Side-chain replacements in a minibinder against a bacterial prophage protein

The surface covered by the binder was a largely hydrophobic face formed by the helices of a bacterial prophage protein, with charged residues along its margins. The starting design, a 78-residue minibinder, laid its first helix along this face and added contacts from its second. All structures and binding effects reported here were computed, and none was measured.

Target sequence: MNTLDKLLDISSRIEHLESAAEWIAKETIHTDSGISQTGTLICVLADEVREAIYQLARDLEGPTEEDERIH

Starting binder sequence: MSEIKKEKLKIILEIIDIMEEILEDLQEIKKAQGMANDKERIAYAVSVEKKIVEKQEKLMELKKKLEELEEEEEEEEE

This is the structural model for those sequences.
């Protein structure tokens, strides 16, 4: 099962999302406030999603079912 | 991993997909600012803005589902 690998890939996507959204928000803050505010919204939501991903990753490390029998 | 956590992951992936689409839509609006025909420029920008609004509505729906799953998870966990 590669669920942890999927979570790491998702974390990378979130970092890219937030970086791009921040750049757009800063570039447009004086020229198009609607675009700038949409970029800021994405940054805020990306932070919320990042926290949810960290919580899932911790759950995989703590409550991960391992084969408790040693083979 | 629990069924609730699997559903949370599915919803998070959908949210990320939509956020990436909105960023692409924002870039399309910036590109349209270079169009010479004012009528075509405005019509295109309105159509892209409509897509963004629809995607924002979907994001709010997904965020609500995620919050509901987090509440259900707390009820099941001590």
């Amino acid at each position: 099962m590669n669920t942890l690998d999927k979570l790491l890939d998702i974390s990378s996507r979130i970092e890219h999302l937030e970086s791009a959204a921040e750049w757009i928000a800063k570039e447009t803050i004086h020229t198009d406030s609607g675009i700038s505010q949409t970029g800021t919204l994405i940054c805020v939501l990306a932070d919320e999603v990042r926290e949810a991903i960290y919580q899932l990753a911790r759950d995989l490390e703590g409550p991960t079912e391992e084969d408790e029998r040693i083979h | 991993m629990s069924e609730i956590k699997k559903e949370k992951l599915k919803i998070i992936l959908e949210i990320i997909d939509i956020m990436e689409e909105i960023l692409e839509d924002l870039q399309e609006i910036k590109k349209a600012q270079g169009m010479a025909n004012d009528k075509e420029r405005i019509a295109y920008a309105v159509s892209v803005e409509k897509k963004i609004v629809e995607k924002q509505e979907k994001l709010m729906e997904l965020k609500k589902k995620l919050e509901e799953l987090e509440e259900e998870e707390e009820e099941e966990e001590e």

Each round made one or more replacements in the template, the best binder up to that point, and compared the variant with it.

Round 1 tested L13F in the starting design, where binder Leu13 rested against target Ile10. The predicted verdict was an impaired binder. Phe13 kept that contact and reached target Lys6, while binder Ile12 also met Ile10. The added contacts did not explain the loss, though a rigid ring may have fitted less well than leucine.

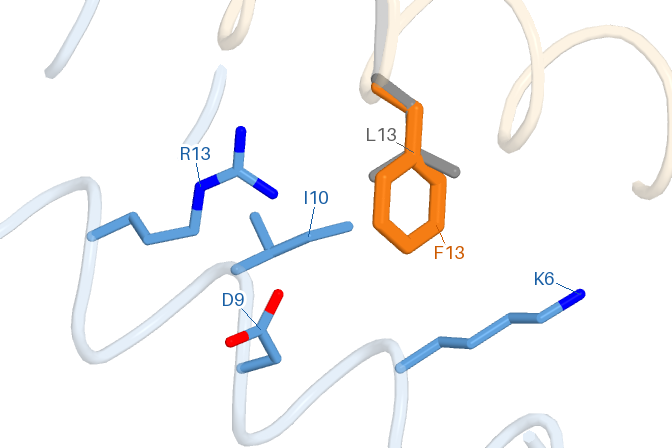
L13F beside target Lys6, Ile10 and Arg13, with the old side chain in gray, the new one in orange and target residues in blue. The close-ups each come from a single predicted structure, whose polar contacts are dashed; only those that persist from model to model count as bonds in the text.

Round 2 combined L23Y+Q27N. Binder Leu23 lay against target Leu17, Ala21 and Ile42, and Gln27 grazed target Ile24. According to the prediction, the pair made the binder worse at holding the target. Tyr23 touched Leu17, Ala20 and Ile24 but neither Ala21 nor Ile42, and Asn27 remained marginal. The ring may have been too large for the leucine's position, although the replacements were not separated.

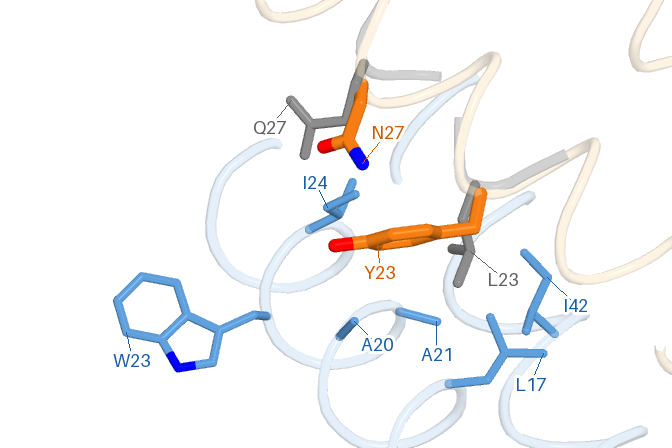
L23Y+Q27N near target Leu17, Ala20, Ala21, Ile24 and Ile42.

Round 3 introduced I16T at a binder position that contacted target Ile10, Arg13, Ile14 and Val49. Binding was expected to be stronger than the template's. Thr16 kept all of these except Val49; elsewhere, binder Ile12 gained target Ile10 and binder Leu23 lost target Ile42. A smaller side chain that was still branched at the beta carbon may have let the helix sit more comfortably. This variant became the template.

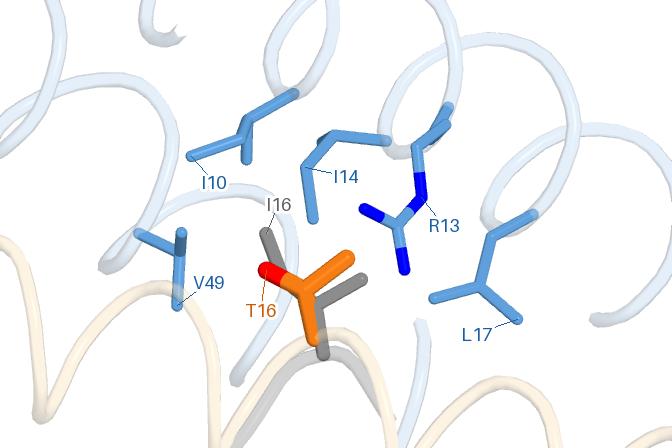
I16T among target Ile10, Arg13, Ile14 and Val49.

Round 4 tested T16A+E73R. Binder Thr16 touched target Ile10, Arg13 and Ile14, and Glu73 lay near the like charge of target Asp59. The calculation returned an impaired binder. Ala16 retained only Ile10. Arg73 formed a salt bridge with Asp59, but binder Lys5 lost its own and hydrogen-bonded to that residue's backbone instead. Alanine was plausibly too small, and the new bridge may merely have displaced the old.

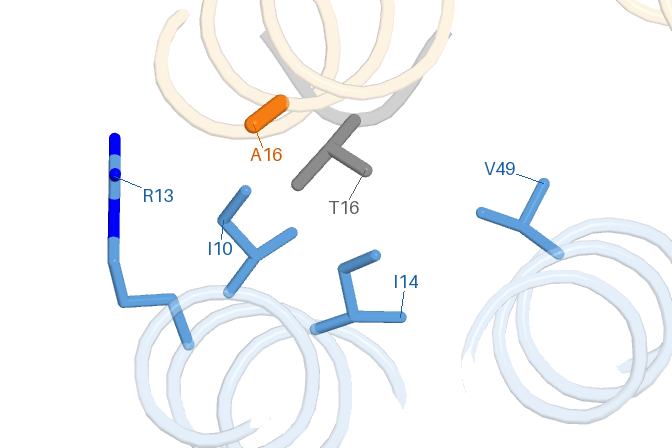
T16A with target Ile10, Arg13, Ile14 and Val49.

Round 5 made the single replacement M19A, where the binder's methionine spanned target Leu17 and Leu45. The variant was predicted to hold the target less well. Ala19 touched only Leu17, and binder Leu23 shifted from target Ala20 to Ile42. Shortening the side chain probably left hydrophobic space unfilled between the target's helices.

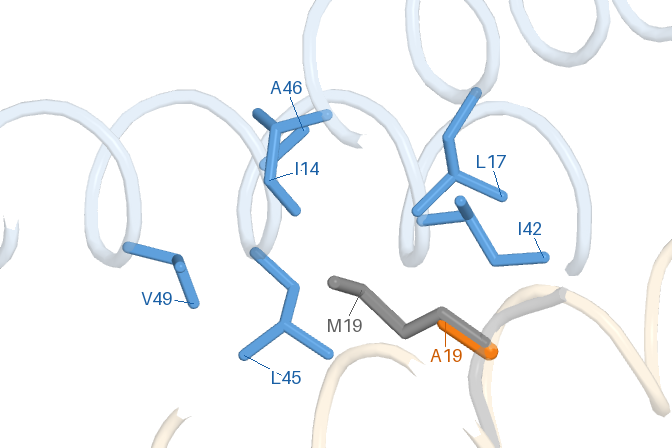
M19A near target Leu17, Ile42 and Leu45.

Round 6 examined M19A+L26I, changing the same methionine and binder Leu26, which contacted target Ile24, Ile35 and Thr38. Expected binding was on par with the template's, and the template was retained. Ala19 again lacked Leu45, and Ile26 kept Ile24 and Ile35 without Thr38. Binder Ile15 moved from target Leu45 to Val49. Since M19A alone had been unfavorable, L26I appeared to offset its cost.

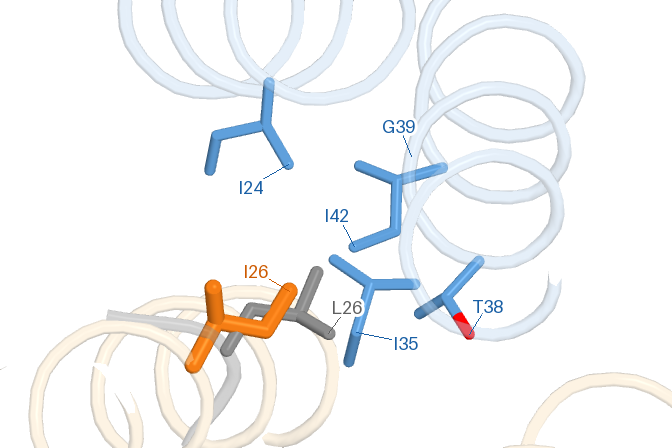
L26I with target Ile24, Ile35 and Thr38.

Round 7 paired K5Y+M19S. Binder Lys5 lay against target Leu56 and formed a salt bridge with Asp59, while Met19 reached target Leu17 and Leu45. The pair was classed as an impaired binder in the prediction. Tyr5 added target Thr3 and a hydrogen bond to the Leu56 backbone but could not form the salt bridge, and Ser19 touched only Leu17. Either the missing charge or a small polar residue at a hydrophobic site could have been responsible.

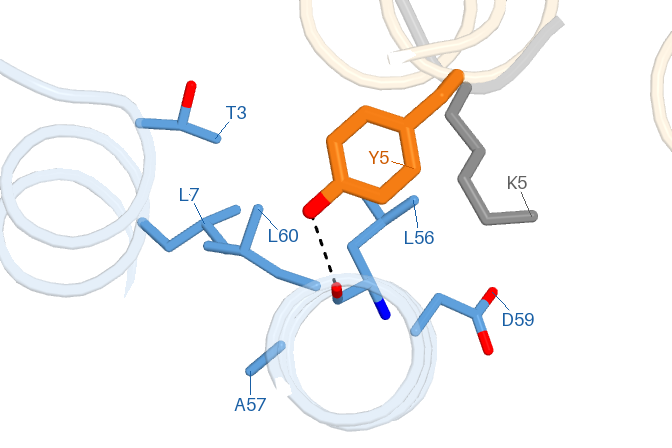
K5Y near target Thr3, Leu56 and Asp59.

Round 8 tested M19L+L23I. In the template, binder Met19 contacted target Leu17 and Leu45, and Leu23 contacted target Leu17, Ala20 and Ala21. The prediction left the binder no better or worse at holding the target, so neither replacement was kept. Leu19 preserved the methionine's partners and added Ile42, while Ile23 exchanged Leu17 for Ile24 and Ile42. Aliphatic side chains of similar size apparently served about equally well.

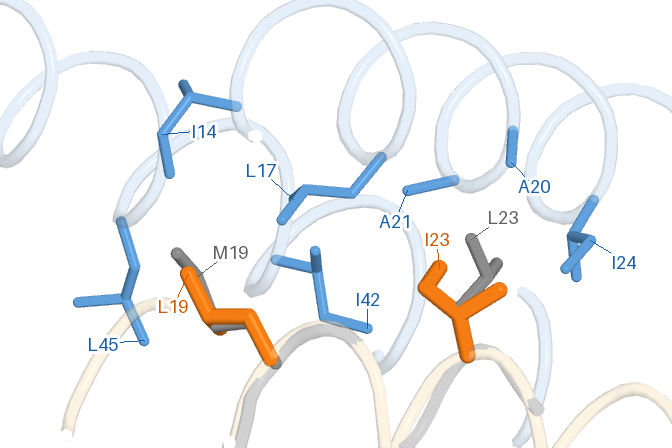
M19L+L23I among target Leu17, Ala20, Ala21, Ile24, Ile42 and Leu45.

Round 9 applied K5M+M19S, replacing the binder lysine that met target Leu56 and Asp59 and the methionine that met Leu17 and Leu45. Weaker binding than the template's was expected. Met5 touched Leu56, Asp59 and Leu60 without a salt bridge, Ser19 lost Leu45, and binder Lys30 lost its bridge to target Glu27. Neither uncharged residue tried at position 5 rescued M19S, which suggested the serine as a shared cause without isolating it.

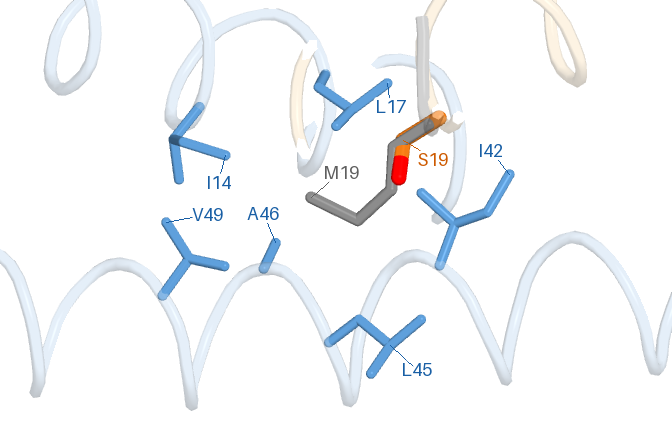
M19S near target Leu17, Ile42 and Leu45.

Round 10 combined L9D+L23M. Binder Leu9 rested on target Leu7, and Leu23 on target Leu17, Ala20 and Ala21. The computed verdict was a severely impaired binder. The complex could not be modelled with confidence, so no new contacts could be assigned. A carboxylate facing a hydrophobic leucine seemed a likelier cause than the conservative methionine, on chemical grounds only.

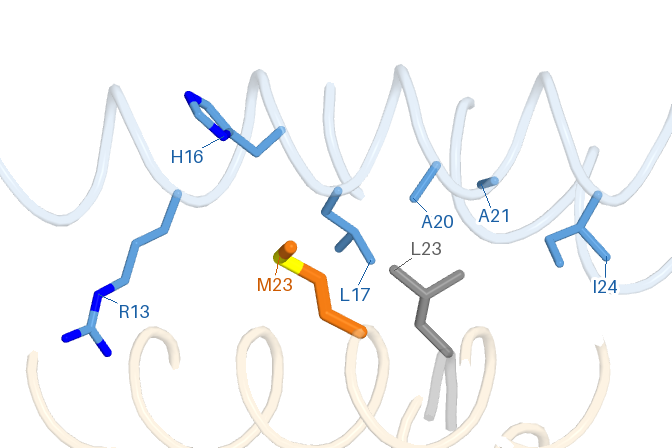
L23M with target Leu17, Ala20 and Ala21.

Round 11 tested L9F+D17L, at binder Leu9, which touched target Leu7, and Asp17, which formed a salt bridge with target Arg13. According to the prediction, the binder became far worse at holding the target. Phe9 spread over target Thr3, Lys6, Leu7 and Ile10, whereas Leu17 of the binder only brushed Arg13. Binder Ile12, Ile15 and Thr16 each lost a partner. The ring may have pushed the helix out of position, and the lost salt bridge may have added to the damage.

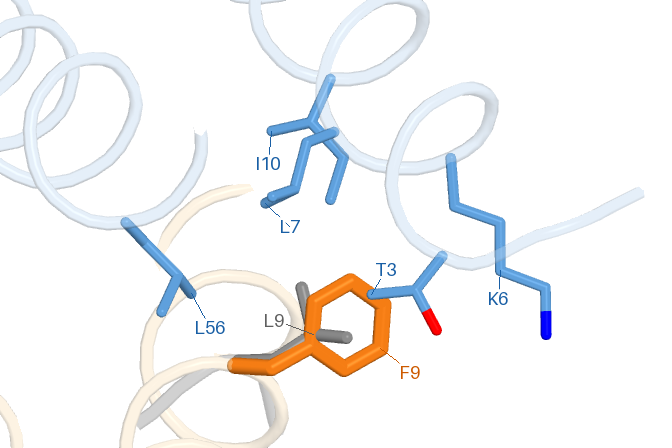
L9F beside target Thr3, Lys6, Leu7 and Ile10.

Round 12 introduced E20D+L26F. Binder Glu20 touched target Leu17 and both lay against and formed a salt bridge with Arg13, while Leu26 contacted target Ile24, Ile35 and Thr38. Binding was expected to be much weaker than the template's. Asp20 kept the bridge and Leu17 but no longer packed against Arg13, and Phe26 added Ile42. These modest changes did not account for so large a loss; crowding by the ring or strain in the shorter acid was possible.

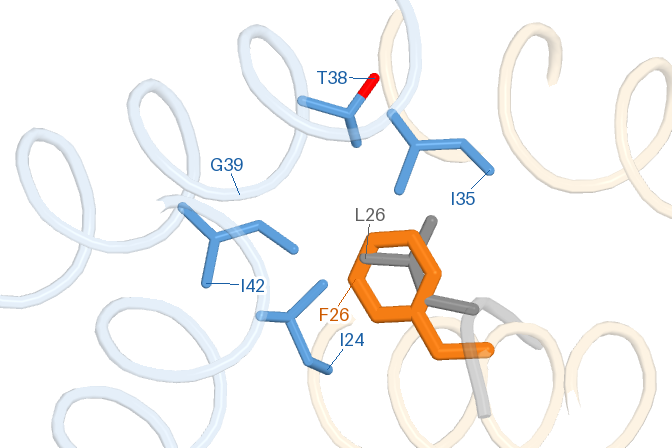
L26F among target Ile24, Ile35, Thr38 and Ile42.

Round 13 made the replacement E70Q on the binder's second helix, where Glu70 had no persistent contact with the target. The modelled result was an equivalent binder, and it was not carried forward. Gln70 just reached target Ala52, and binder Lys5 lost its salt bridge with target Asp59. Both interactions were probably peripheral.

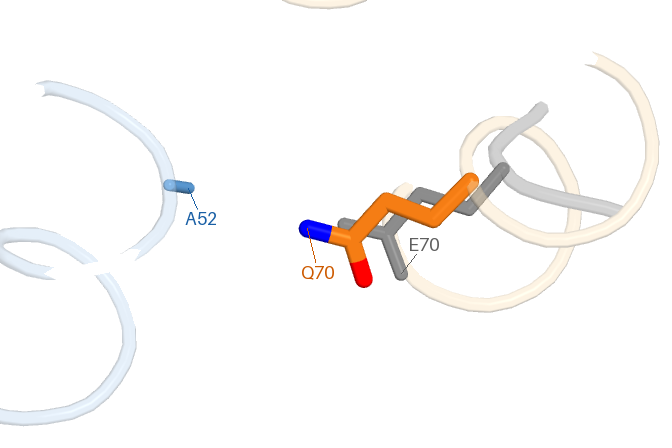
E70Q near target Ala52.

Round 14 paired L26I+I29L. Binder Leu26 contacted target Ile24, Ile35 and Thr38, and Ile29 contacted Ile35. The pair was predicted to hold the target better. Ile26 kept Ile24 and Ile35, Leu29 kept Ile35, binder Ile15 gained target Val49, and binder Leu23 moved from target Ala20 to Ile42. Because the new side chains were isomers of the old, the gain probably came from shape. A contribution from L26I agreed with round 6, but I29L was never tested alone. Both entered the template.

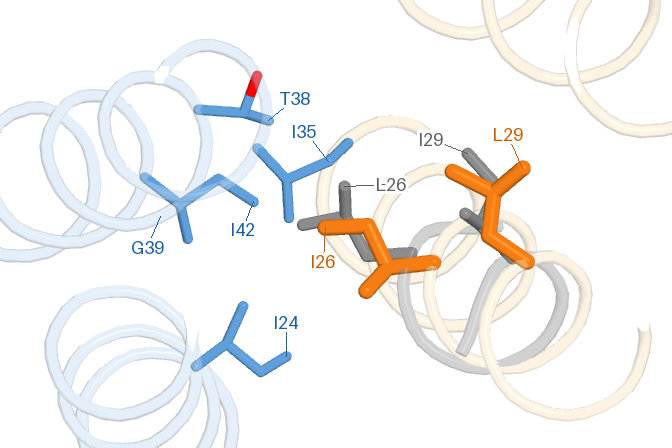
L26I+I29L with target Ile24, Ile35, Thr38 and Ile42.

Round 15 tested E49K+Q56D on the second helix. Binder Glu49 sat close to the like charge of target Asp32, and Gln56 hydrogen-bonded to target Thr38 and touched Leu41. Stronger binding than the template's was expected. Lys49 formed a salt bridge with Asp32, and Asp56 kept the glutamine's interactions while also packing against Thr38. On the first helix, Ile12 gained target Val49 and Met19 gained Ala46, while Leu23 lost Ala21 and Ile42. Turning repulsion into attraction was a plausible explanation, although the replacements were not separated. Both were carried forward.

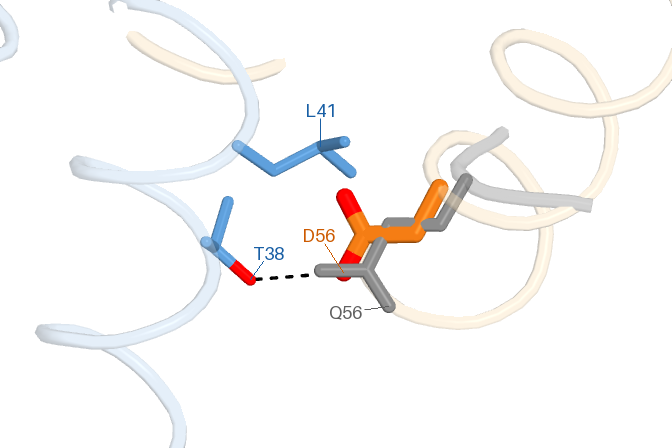
Q56D beside target Thr38 and Leu41.

Round 16 examined L23I alone, with binder Leu23 now touching only target Leu17. The predicted verdict was an equivalent binder, and the template stood. Ile23 kept Leu17 and added target Ile24. As in round 8, the site appeared to accept either isomer.

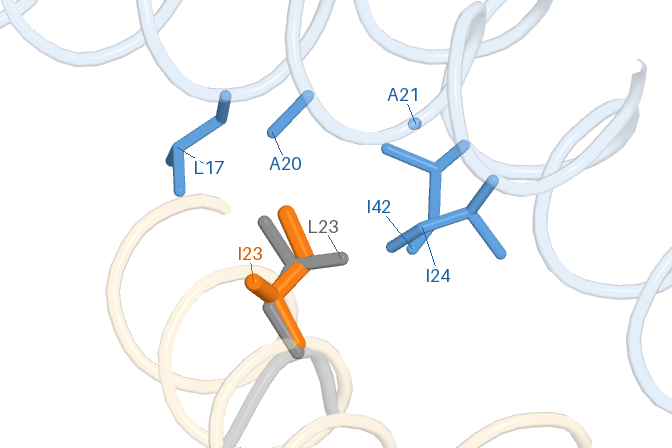
L23I near target Leu17, Ala20, Ala21 and Ile24.

Round 17 combined I22Y+I52L. Binder Ile22 lay against target Ile42, and Ile52 against target Thr38. The prediction made the binder much worse at holding the target. Tyr22 touched both Thr38 and Ile42, while Leu52 had no lasting contact. Binder Lys8, Ile12 and Ile26 lost target Leu56, Val49 and Ile35, respectively. The tyrosine may have taken the space beside Thr38 and disturbed packing along the helix, though I52L could also have contributed.

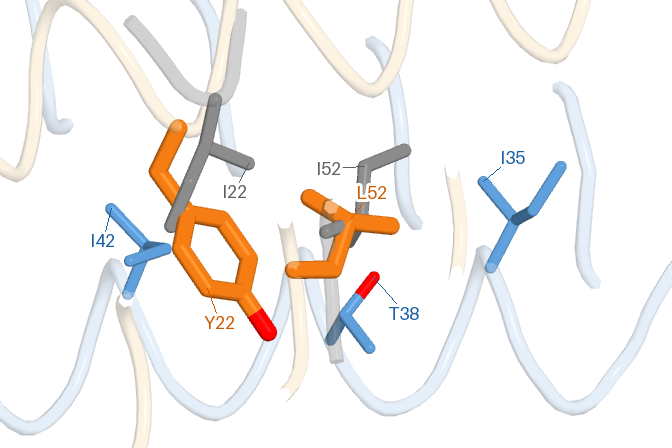
I22Y+I52L with target Ile35, Thr38 and Ile42.

Round 18 tested T16V+L59M. Binder Thr16 contacted target Ile10, Arg13 and Ile14, and Leu59 contacted target Leu45. Binding was expected to match the template's, and the pair was not adopted. Val16 lost Ile10, Met59 added target Leu41, and binder Ile15 lost Leu45. Valine resembles threonine in shape, so size may have mattered more than the hydroxyl at position 16, unless the two replacements offset each other.

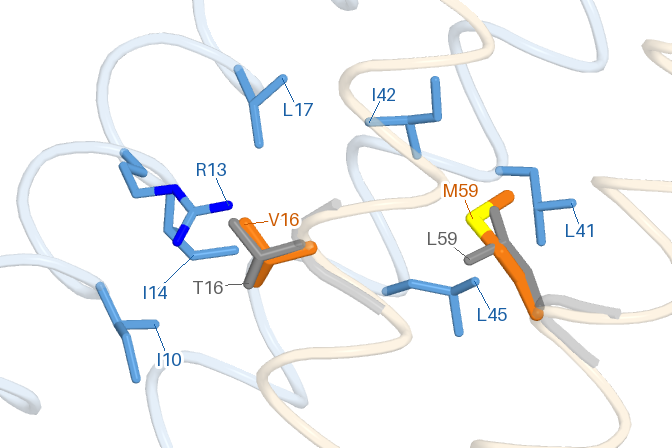
T16V+L59M among target Ile10, Arg13, Ile14, Leu41 and Leu45.

Round 19 introduced E73L, where the binder's glutamate lay near the like charge of target Asp59. The calculation gave an equivalent binder, leaving the template unchanged. Leu73 made no stable contact, while binder Lys8 gained target Ala52 and a hydrogen bond to target Gln55. The repulsion had probably been weak at this edge of the interface.

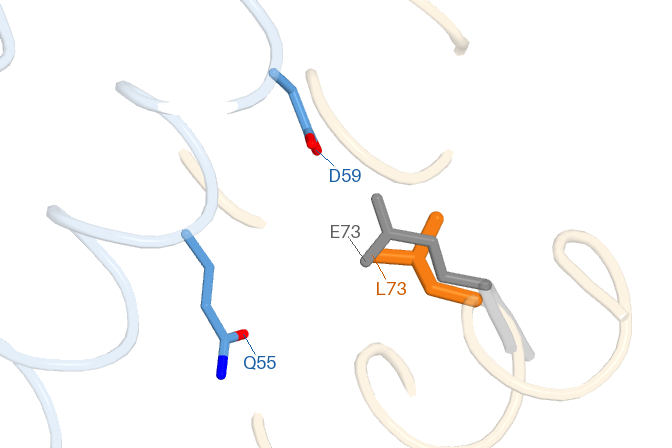
E73L near target Gln55 and Asp59.

The best design overall was the template from round 15, which carried I16T+L26I+I29L+E49K+Q56D. It was predicted to bind far better than the starting design, and its interface was modelled with confidence.

Final binder sequence: MSEIKKEKLKIILEITDIMEEILEDIQELKKAQGMANDKERIAYAVSVKKKIVEKDEKLMELKKKLEELEEEEEEEEE

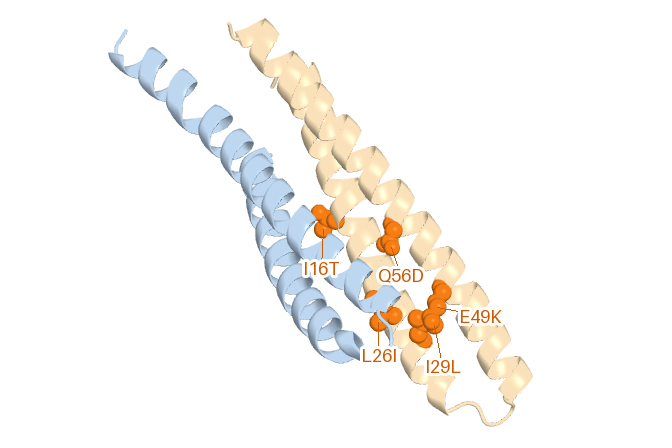
The whole final complex, with the target in pale blue, the binder in pale orange and the side chains that differ from the start as orange spheres.

Taken together, the predictions favored a binder whose first helix covered the target's hydrophobic face with moderately sized side chains. Binder Ile12 and Ile15 lay around target Val49, and Ile22 on target Ile42. Position 16, facing target Ile10, Arg13 and Ile14, suited a small branched residue, threonine or possibly valine. Position 19 suited methionine or leucine, long enough to span target Leu17 and Leu45. Position 23 accepted leucine or isoleucine, and Ile26 with Leu29 was preferred at target Ile35.

Around this core, the favored design placed binder Asp17 and Glu20 at target Arg13, Lys49 at target Asp32, and Asp56 as a hydrogen-bond partner for target Thr38. It also kept binder Lys5, Lys30 and Lys63 opposite target Asp59, Glu27 and Glu48, whereas removing the charge at binder position 70 or 73 made little predicted difference.

The predictions argued against alanine or serine at position 19, alanine at 16, an acid at 9, and aromatic rings at 5, 9, 13, 22, 23 and 26. Only L13F and M19A were isolated among these, so the other cautions rested on paired replacements. Rings often reached more of the target while predicted binding fell, which suggested that this surface rewarded close fit over added bulk.